# Minibinder substitutions against an Elusimicrobiota acyltransferase

The target was a phospholipid/glycerol acyltransferase domain-containing protein from unclassified Elusimicrobiota, possibly just one domain of it. Its binding site spanned helices, strands and loops, mixing hydrophobic patches with arginines and lysines.

Target sequence: MFAAYLRLNFRLRGREVSGLENLPETGAVIVAANHVSLVDPPFIGSTMELVRHTRYLAKGELFRLPVAGWVLRRWGVIPVDRARGDVGAVRRAVSVLRQEGCILVFPEGTRSRGGVPGRPKSGVSLLARESGACVVPARVWDTDRWLGPGKMRLRFGRPFRYDEDGSREGDRRFAERVMREIFSLQAGA

Starting minibinder, 65 residues: SEEKIALAIAVLKIFRKELDRVDERIRRKDEENPDKDDYDDNINDYFDMMFVFFLAFAIVAAILQ

In silico complex, binder last:
Amino acid sequence: MFAAYLRLNFRLRGREVSGLENLPETGAVIVAANHVSLVDPPFIGSTMELVRHTRYLAKGELFRLPVAGWVLRRWGVIPVDRARGDVGAVRRAVSVLRQEGCILVFPEGTRSRGGVPGRPKSGVSLLARESGACVVPARVWDTDRWLGPGKMRLRFGRPFRYDEDGSREGDRRFAERVMREIFSLQAGA
Amino acid sequence: SEEKIALAIAVLKIFRKELDRVDERIRRKDEENPDKDDYDDNINDYFDMMFVFFLAFAIVAAILQ
């Protein structure tokens, strides 16, 4: 329902999607994307739902809100107890992936400014290494203009796996590769 | 309805500002410790961002039901 609703709303504005065939239908998958706008999670996520179910994690306190909690449970969103510390969140994400789930992450940690890549965070490397998941790079364009003219664009790139040595430095290099793969994607014609 | 759509957009604009504040907090933290790359901190920053997203779109879904 939520994904169909978002797809309908983005249809009125227009969108261009390419490379969706690169998203595996099964297996542990991390989709790693740049982040430009508030609408990037629903835009990318609703597109991913055309291929496979995407698992989301959200703070447990949202589930106490009557309408929000009901919606989140209907979407299959997994609560994370932030009060118990950061370790719970990491463990839950790896667990979803080890159950051959699919998740969406933004390695920059913040929204990109002006199409310039932010410094990558190594959290994506930990998730890929510990879960064995492949990483599918994705890039969005023009989503900060979701109310304006033009089309929002999304491209998925070819999957790749963790290929470093498991060290902290290796994880840093892998995160940098993830960013390069995202920003090497070009908007198609 | 037109009224519900306008309200939903207004809510999204308010939450866009809140996401701006989250972004600034993360960037300031990164500038204070440029060499730090804590896995748990990375994942929690992601969930702070996603908190804003889920709250905003839950409210929008309630408005437009």

All structures and binding effects described here were predicted by a model, and none was measured at the bench.

## 1. D23L/F53L

Computed binding went down with D23L/F53L. The binder lost a charge in helix 1 and an aromatic ring in helix 2. Neither this candidate nor the start could be placed reliably on the target, so contacts offered no explanation.

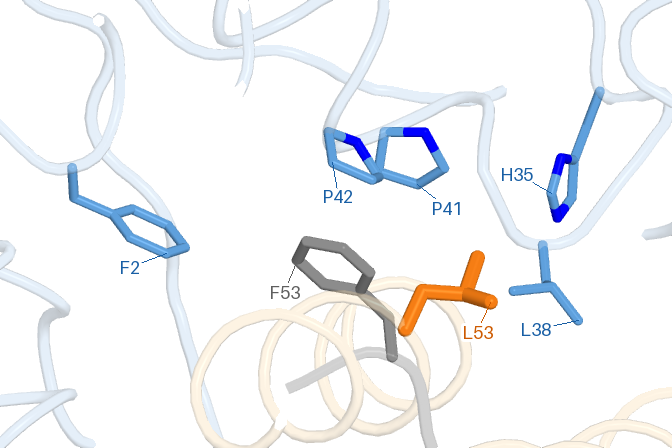
F53L near target Leu38, Pro41 and Pro42, with the old side chain gray, the new one orange and target residues blue. Each close-up shows one of several predicted models, with close polar atoms joined by dashes; the text goes by what most predictions agree on, which may be fewer bonds.

## 2. I9Y/D30Q/D40A/F47Y

I9Y/D30Q/D40A/F47Y came out behind the start in the prediction. Each binder helix gained a tyrosine and lost an aspartate, but the binding mode stayed uncertain and no single substitution could be blamed.

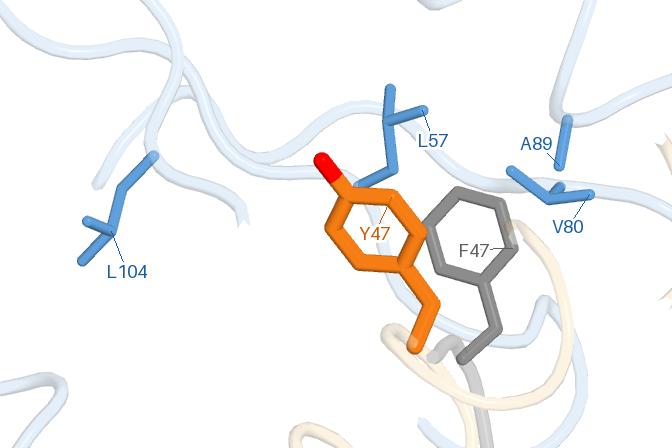
F47Y with target Leu57, Val80, Ala89 and Leu104.

## 3. L19Q/D23L/I26S/M50L

With L19Q/D23L/I26S/M50L, predicted affinity fell. The substitutions reshuffled polar and hydrophobic positions along helix 1 and branched a side chain in helix 2, without yielding a dependable interface.

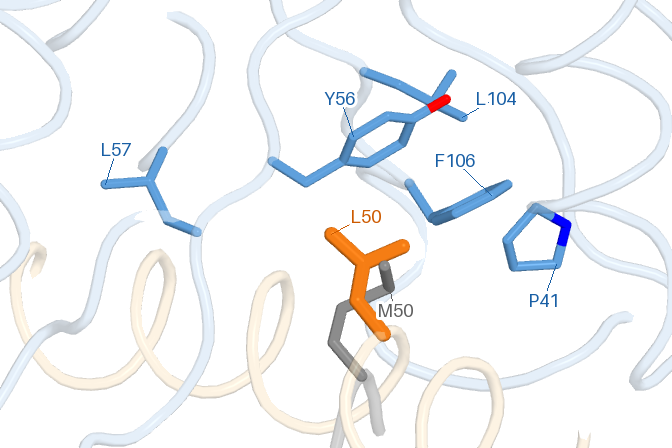
M50L among target Pro41, Tyr56, Leu104 and Phe106.

## 4. L55Y

L55Y scored about level with the start and was not kept. The new tyrosine on helix 2 rested against target Leu62 and Leu65, a plausible home for a ring, though it brought no clear advantage.

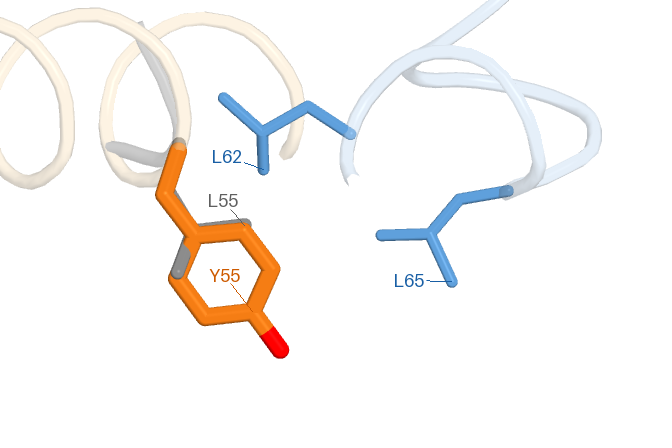
L55Y beside target Leu62 and Leu65.

## 5. K13Y/L19Y/D20S/Y46E

K13Y/L19Y/D20S/Y46E scored below the start. Helix 1 became more aromatic and less charged, while helix 2 traded a ring for a carboxylate. Docking was too uncertain to show why this hurt.

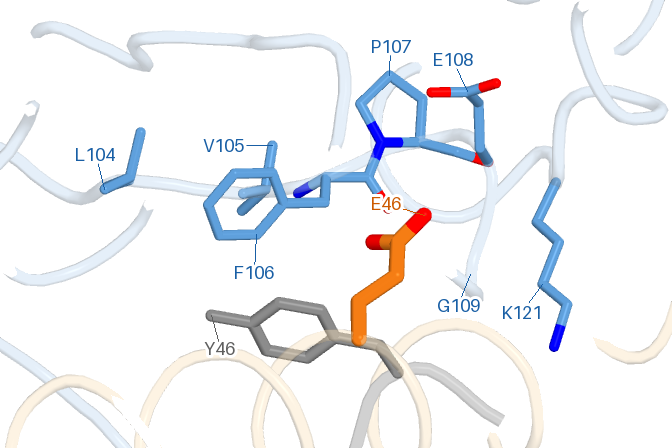
Y46E near target Phe106, Pro107, Glu108 and Lys121.

## 6. L12I

L12I left computed binding essentially unchanged and was set aside. It only moved the branch point of a hydrophobic side chain in helix 1, and the binder's placement remained unresolved.

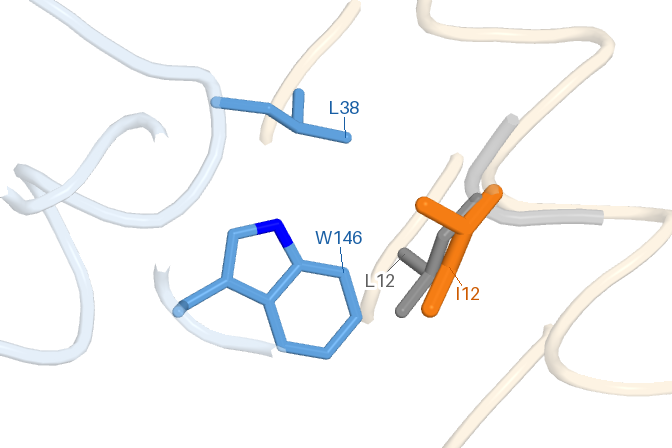
L12I with target Leu38 and Trp146.

## 7. R27M

Predicted affinity held steady with R27M. Removing this positive charge from helix 1 produced no trustworthy contacts, and the start remained the running best.

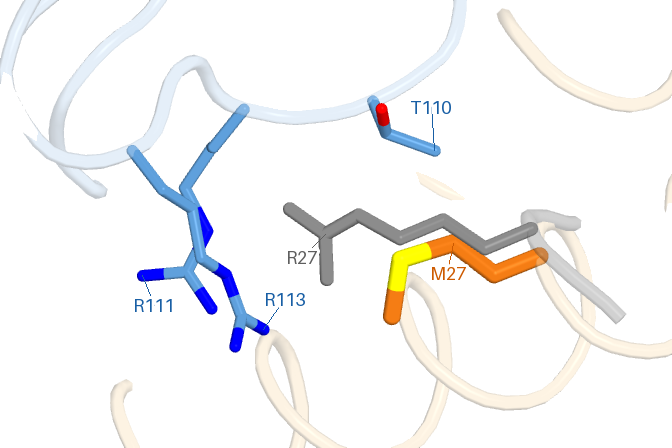
R27M alongside target Thr110, Arg111 and Arg113.

## 8. F53S

F53S sent computed binding up sharply and became the running best. The previously unsettled binder now had a defined position, with Ser53 on helix 2 hydrogen bonding to the backbone of target Leu38 and fitting against target Leu38 and Pro41. Phenylalanine had probably been too bulky here, whereas serine could approach closely and offer a hydroxyl.

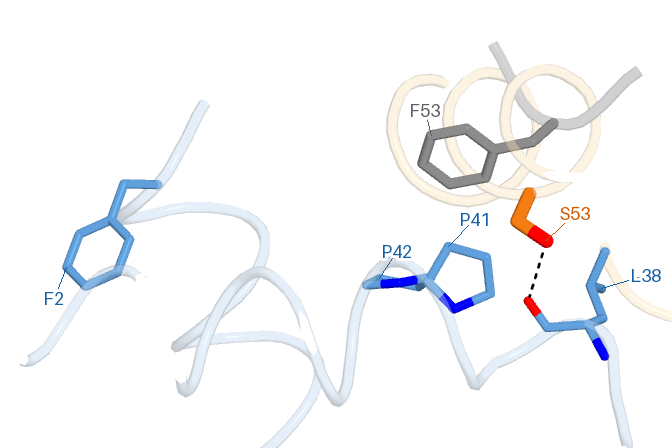
F53S among target Phe2, Leu38, Pro41 and Pro42.

## 9. D23S

With D23S, predicted affinity fell steeply. Asp23 on binder helix 1 had lain against target Thr110 and Arg111, forming both a salt bridge to the arginine and a hydrogen bond to its backbone. The shorter, neutral serine hardly reached either residue, suggesting that the carboxylate anchored this loop.

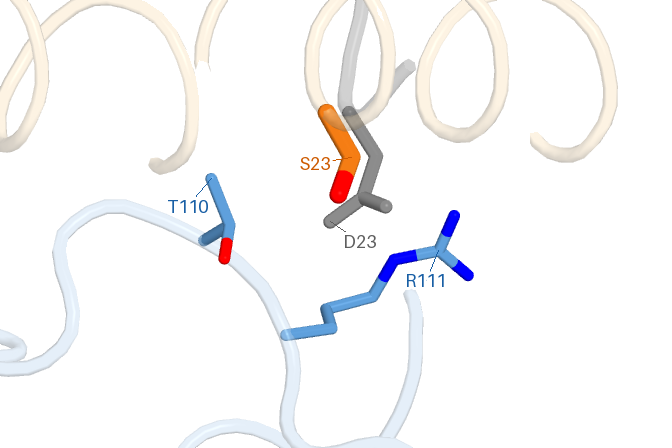
D23S beside target Thr110 and Arg111.

## 10. L12R/I26K/D40E/Q65L

L12R/I26K/D40E/Q65L scored below the running best. The substituted positions kept their partners, and binder Arg12, Lys26, Glu40 and Leu65 added target Leu147, Gly109, Gly88 and Tyr5, respectively. However, binder Leu19 lost its packing with target Arg111, and binder Met49 left target His35 and Thr110. Those losses may have outweighed the additions.

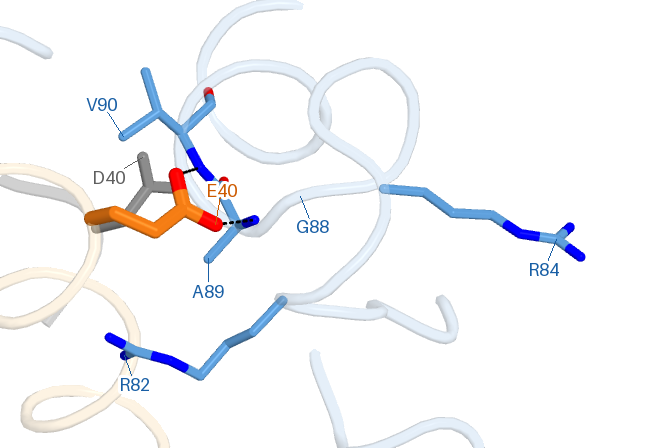
D40E near target Gly88, Ala89 and Val90.

## 11. F54L/A61E

Predicted affinity rose with F54L/A61E, and both helix 2 substitutions were carried forward. Binder Leu54 retained the old ring's contact with target Tyr56 but gave up Pro41. Binder Glu61 grazed target Tyr5 and Trp75, where alanine had lacked a steady partner. These modest shifts did not clearly explain the gain.

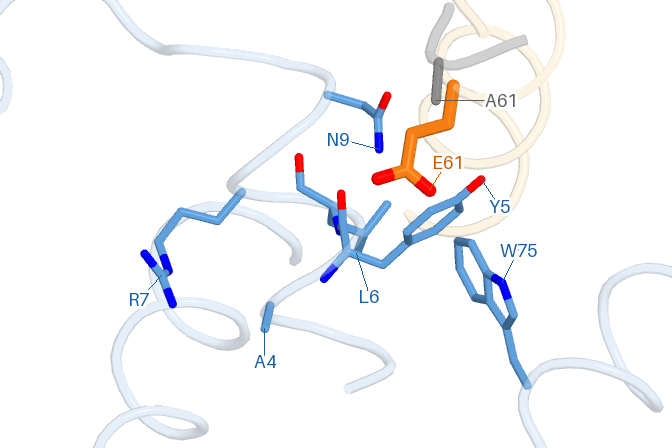
A61E with target Ala4, Tyr5, Arg7 and Trp75.

## 12. F51S

F51S came out ahead in the prediction and was kept. The phenylalanine on helix 2 had leaned on target Leu62 and Leu72; serine instead met target Lys59 and hydrogen bonded to its backbone. Binder Glu2 also gained a salt bridge to target Arg11, although binder Asp48 lost one to Lys59. The smaller side chain may have let the binder seat itself differently.

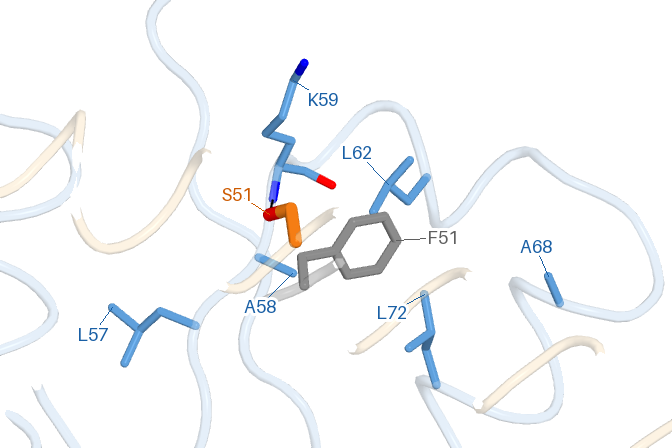
F51S among target Ala58, Lys59, Leu62 and Leu72.

## 13. L19K/D38P/D48G/S51E

L19K/D38P/D48G/S51E scored far below the running best. Binder Lys19 put a positive charge beside target Arg111, where leucine had packed, and binder Asp23 lost its hydrogen bond to that arginine's backbone. Binder Gly48 gave up a salt bridge to target Arg82, while Glu51 kept the bond to target Lys59 and the loop proline stayed peripheral. Repulsion and a helix-weakening glycine were plausible causes, though neither was isolated.

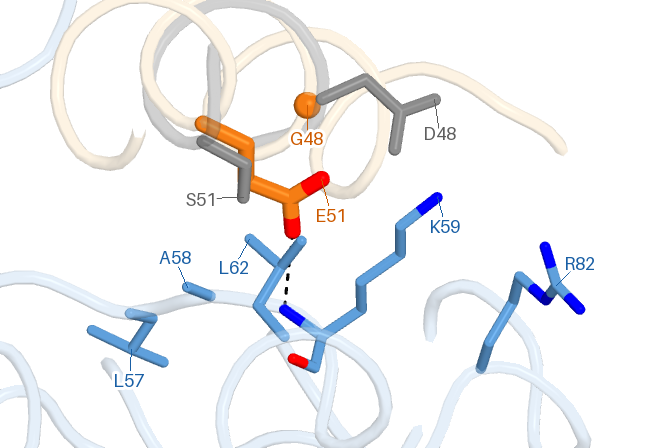
S51E and D48G with target Ala58, Lys59, Leu62 and Arg82.

## 14. S53L

Computed binding went down with S53L. Leucine touched target Leu38 and Pro41 but could not replace serine's hydrogen bond to the Leu38 backbone. Together with the phenylalanine result, this suggested that a small polar group suited the position better than hydrophobic bulk.

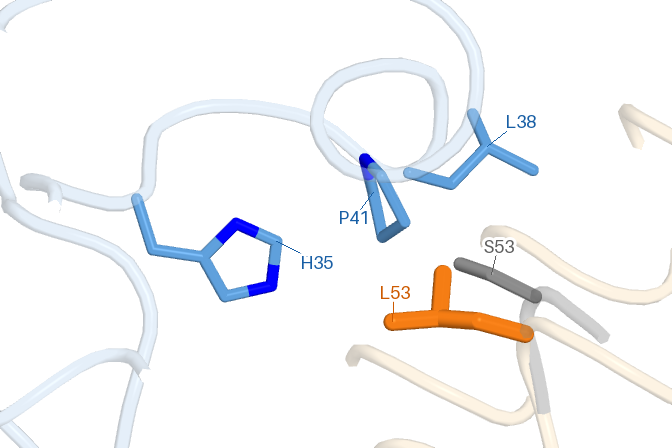
S53L beside target His35, Leu38 and Pro41.

## 15. D48A

D48A roughly tied the running best in the prediction and was not adopted. Helix 2 lost its position 48 salt bridge to target Arg82, and alanine only brushed target Lys59. That bridge seemed dispensable, so its loss alone was unlikely to explain candidate 13.

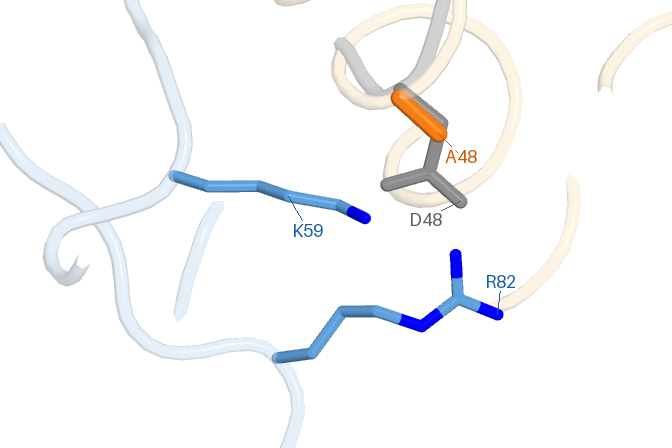
D48A with target Lys59 and Arg82.

## 16. D30E/D37S/F57V/Q65R

D30E/D37S/F57V/Q65R came out behind in the prediction. Binder Glu30 preserved a salt bridge to target Lys121, and the terminal arginine made little contact. In the binder's loop, Ser37 lost aspartate's hydrogen bonds to target Ser122. On helix 2, Val57 reached target Trp75 but lost Leu38 and Val39. Either loss could have contributed.

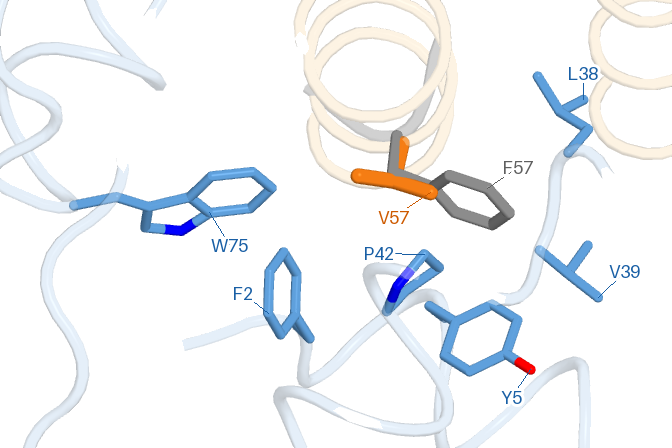
F57V among target Phe2, Tyr5, Leu38, Val39, Pro42 and Trp75.

## 17. I9V/Y39L/F57S/E61K

With I9V/Y39L/F57S/E61K, predicted affinity fell a long way. Binder Val9 drew back from target Leu147, and binder Leu39 lacked tyrosine's hydrogen bonds to target Arg168 and Asp171. Binder Ser57 shed much of the ring's hydrophobic packing, while binder Lys61 lost glutamate's bonds to the backbone of target Ala3 and Ala4. Loosening both ends of helix 2 probably compounded the damage.

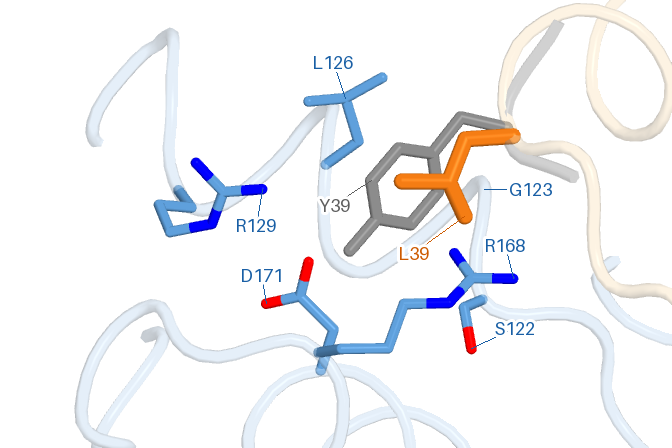
Y39L near target Ser122, Leu126, Arg168 and Asp171.

## 18. R16E/D40Y/Y46Q/M50Q

Computed binding went up with R16E/D40Y/Y46Q/M50Q, and all four were kept. At formerly marginal positions, binder Glu16 hydrogen bonded to target Trp146 and binder Tyr40 settled against target Val90. Binder Gln46 and Gln50 gave up broader packing, plus the old tyrosine's bond to target Val124, for hydrogen bonds to the backbones of target Phe106 and Leu104, respectively. Amides pair well with exposed backbone, but the gain could only be credited to the set.

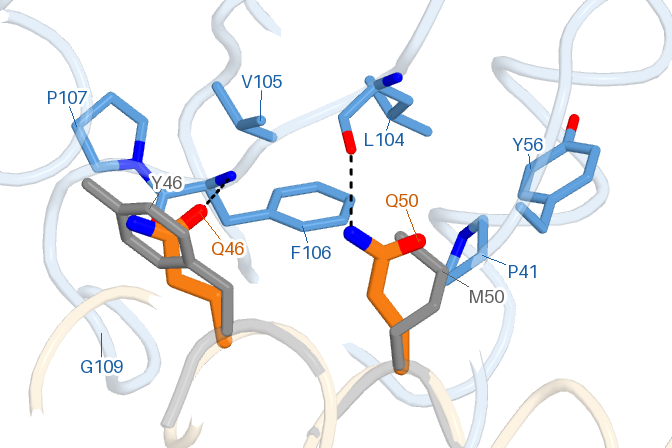
Y46Q and M50Q with target Leu104, Val105, Phe106 and Pro107.

## What this target wants from a binder

Candidate 18 was the overall best, far ahead of the start in the prediction and with a confidently modelled interface. It carried R16E/D40Y/Y46Q/M50Q/F51S/F53S/F54L/A61E.

Final sequence: SEEKIALAIAVLKIFEKELDRVDERIRRKDEENPDKDDYYDNINDQFDMQSVSLLAFAIVEAILQ

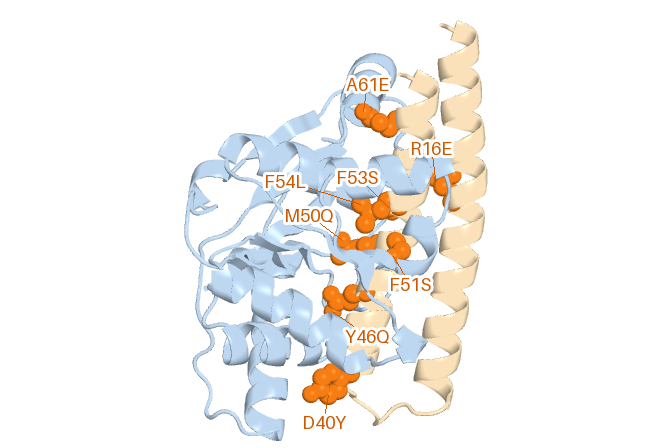
The final complex, with the target pale blue, the binder pale orange and side chains that differ from the start as orange spheres.

The predictions most clearly favored small hydroxyl side chains at binder positions 51 and 53, where helix 2 met target backbone, and aspartate at 23 opposite target Arg111. Single substitutions supported each of these.

Combined substitutions gave less direct support to hydrogen bonding through binder Glu16, Asp37, Tyr39, Gln46, Gln50 and Glu61, and to hydrophobic packing through binder Leu19 and Phe57. Binder position 48 tolerated losing its charge.

The predictions argued against bulky hydrophobic residues at binder positions 51 and 53 and against removing the acid at 23. More tentatively, they disfavored a positive charge at 19, next to target Arg111, and replacing the rings at binder positions 39 and 57 with smaller side chains.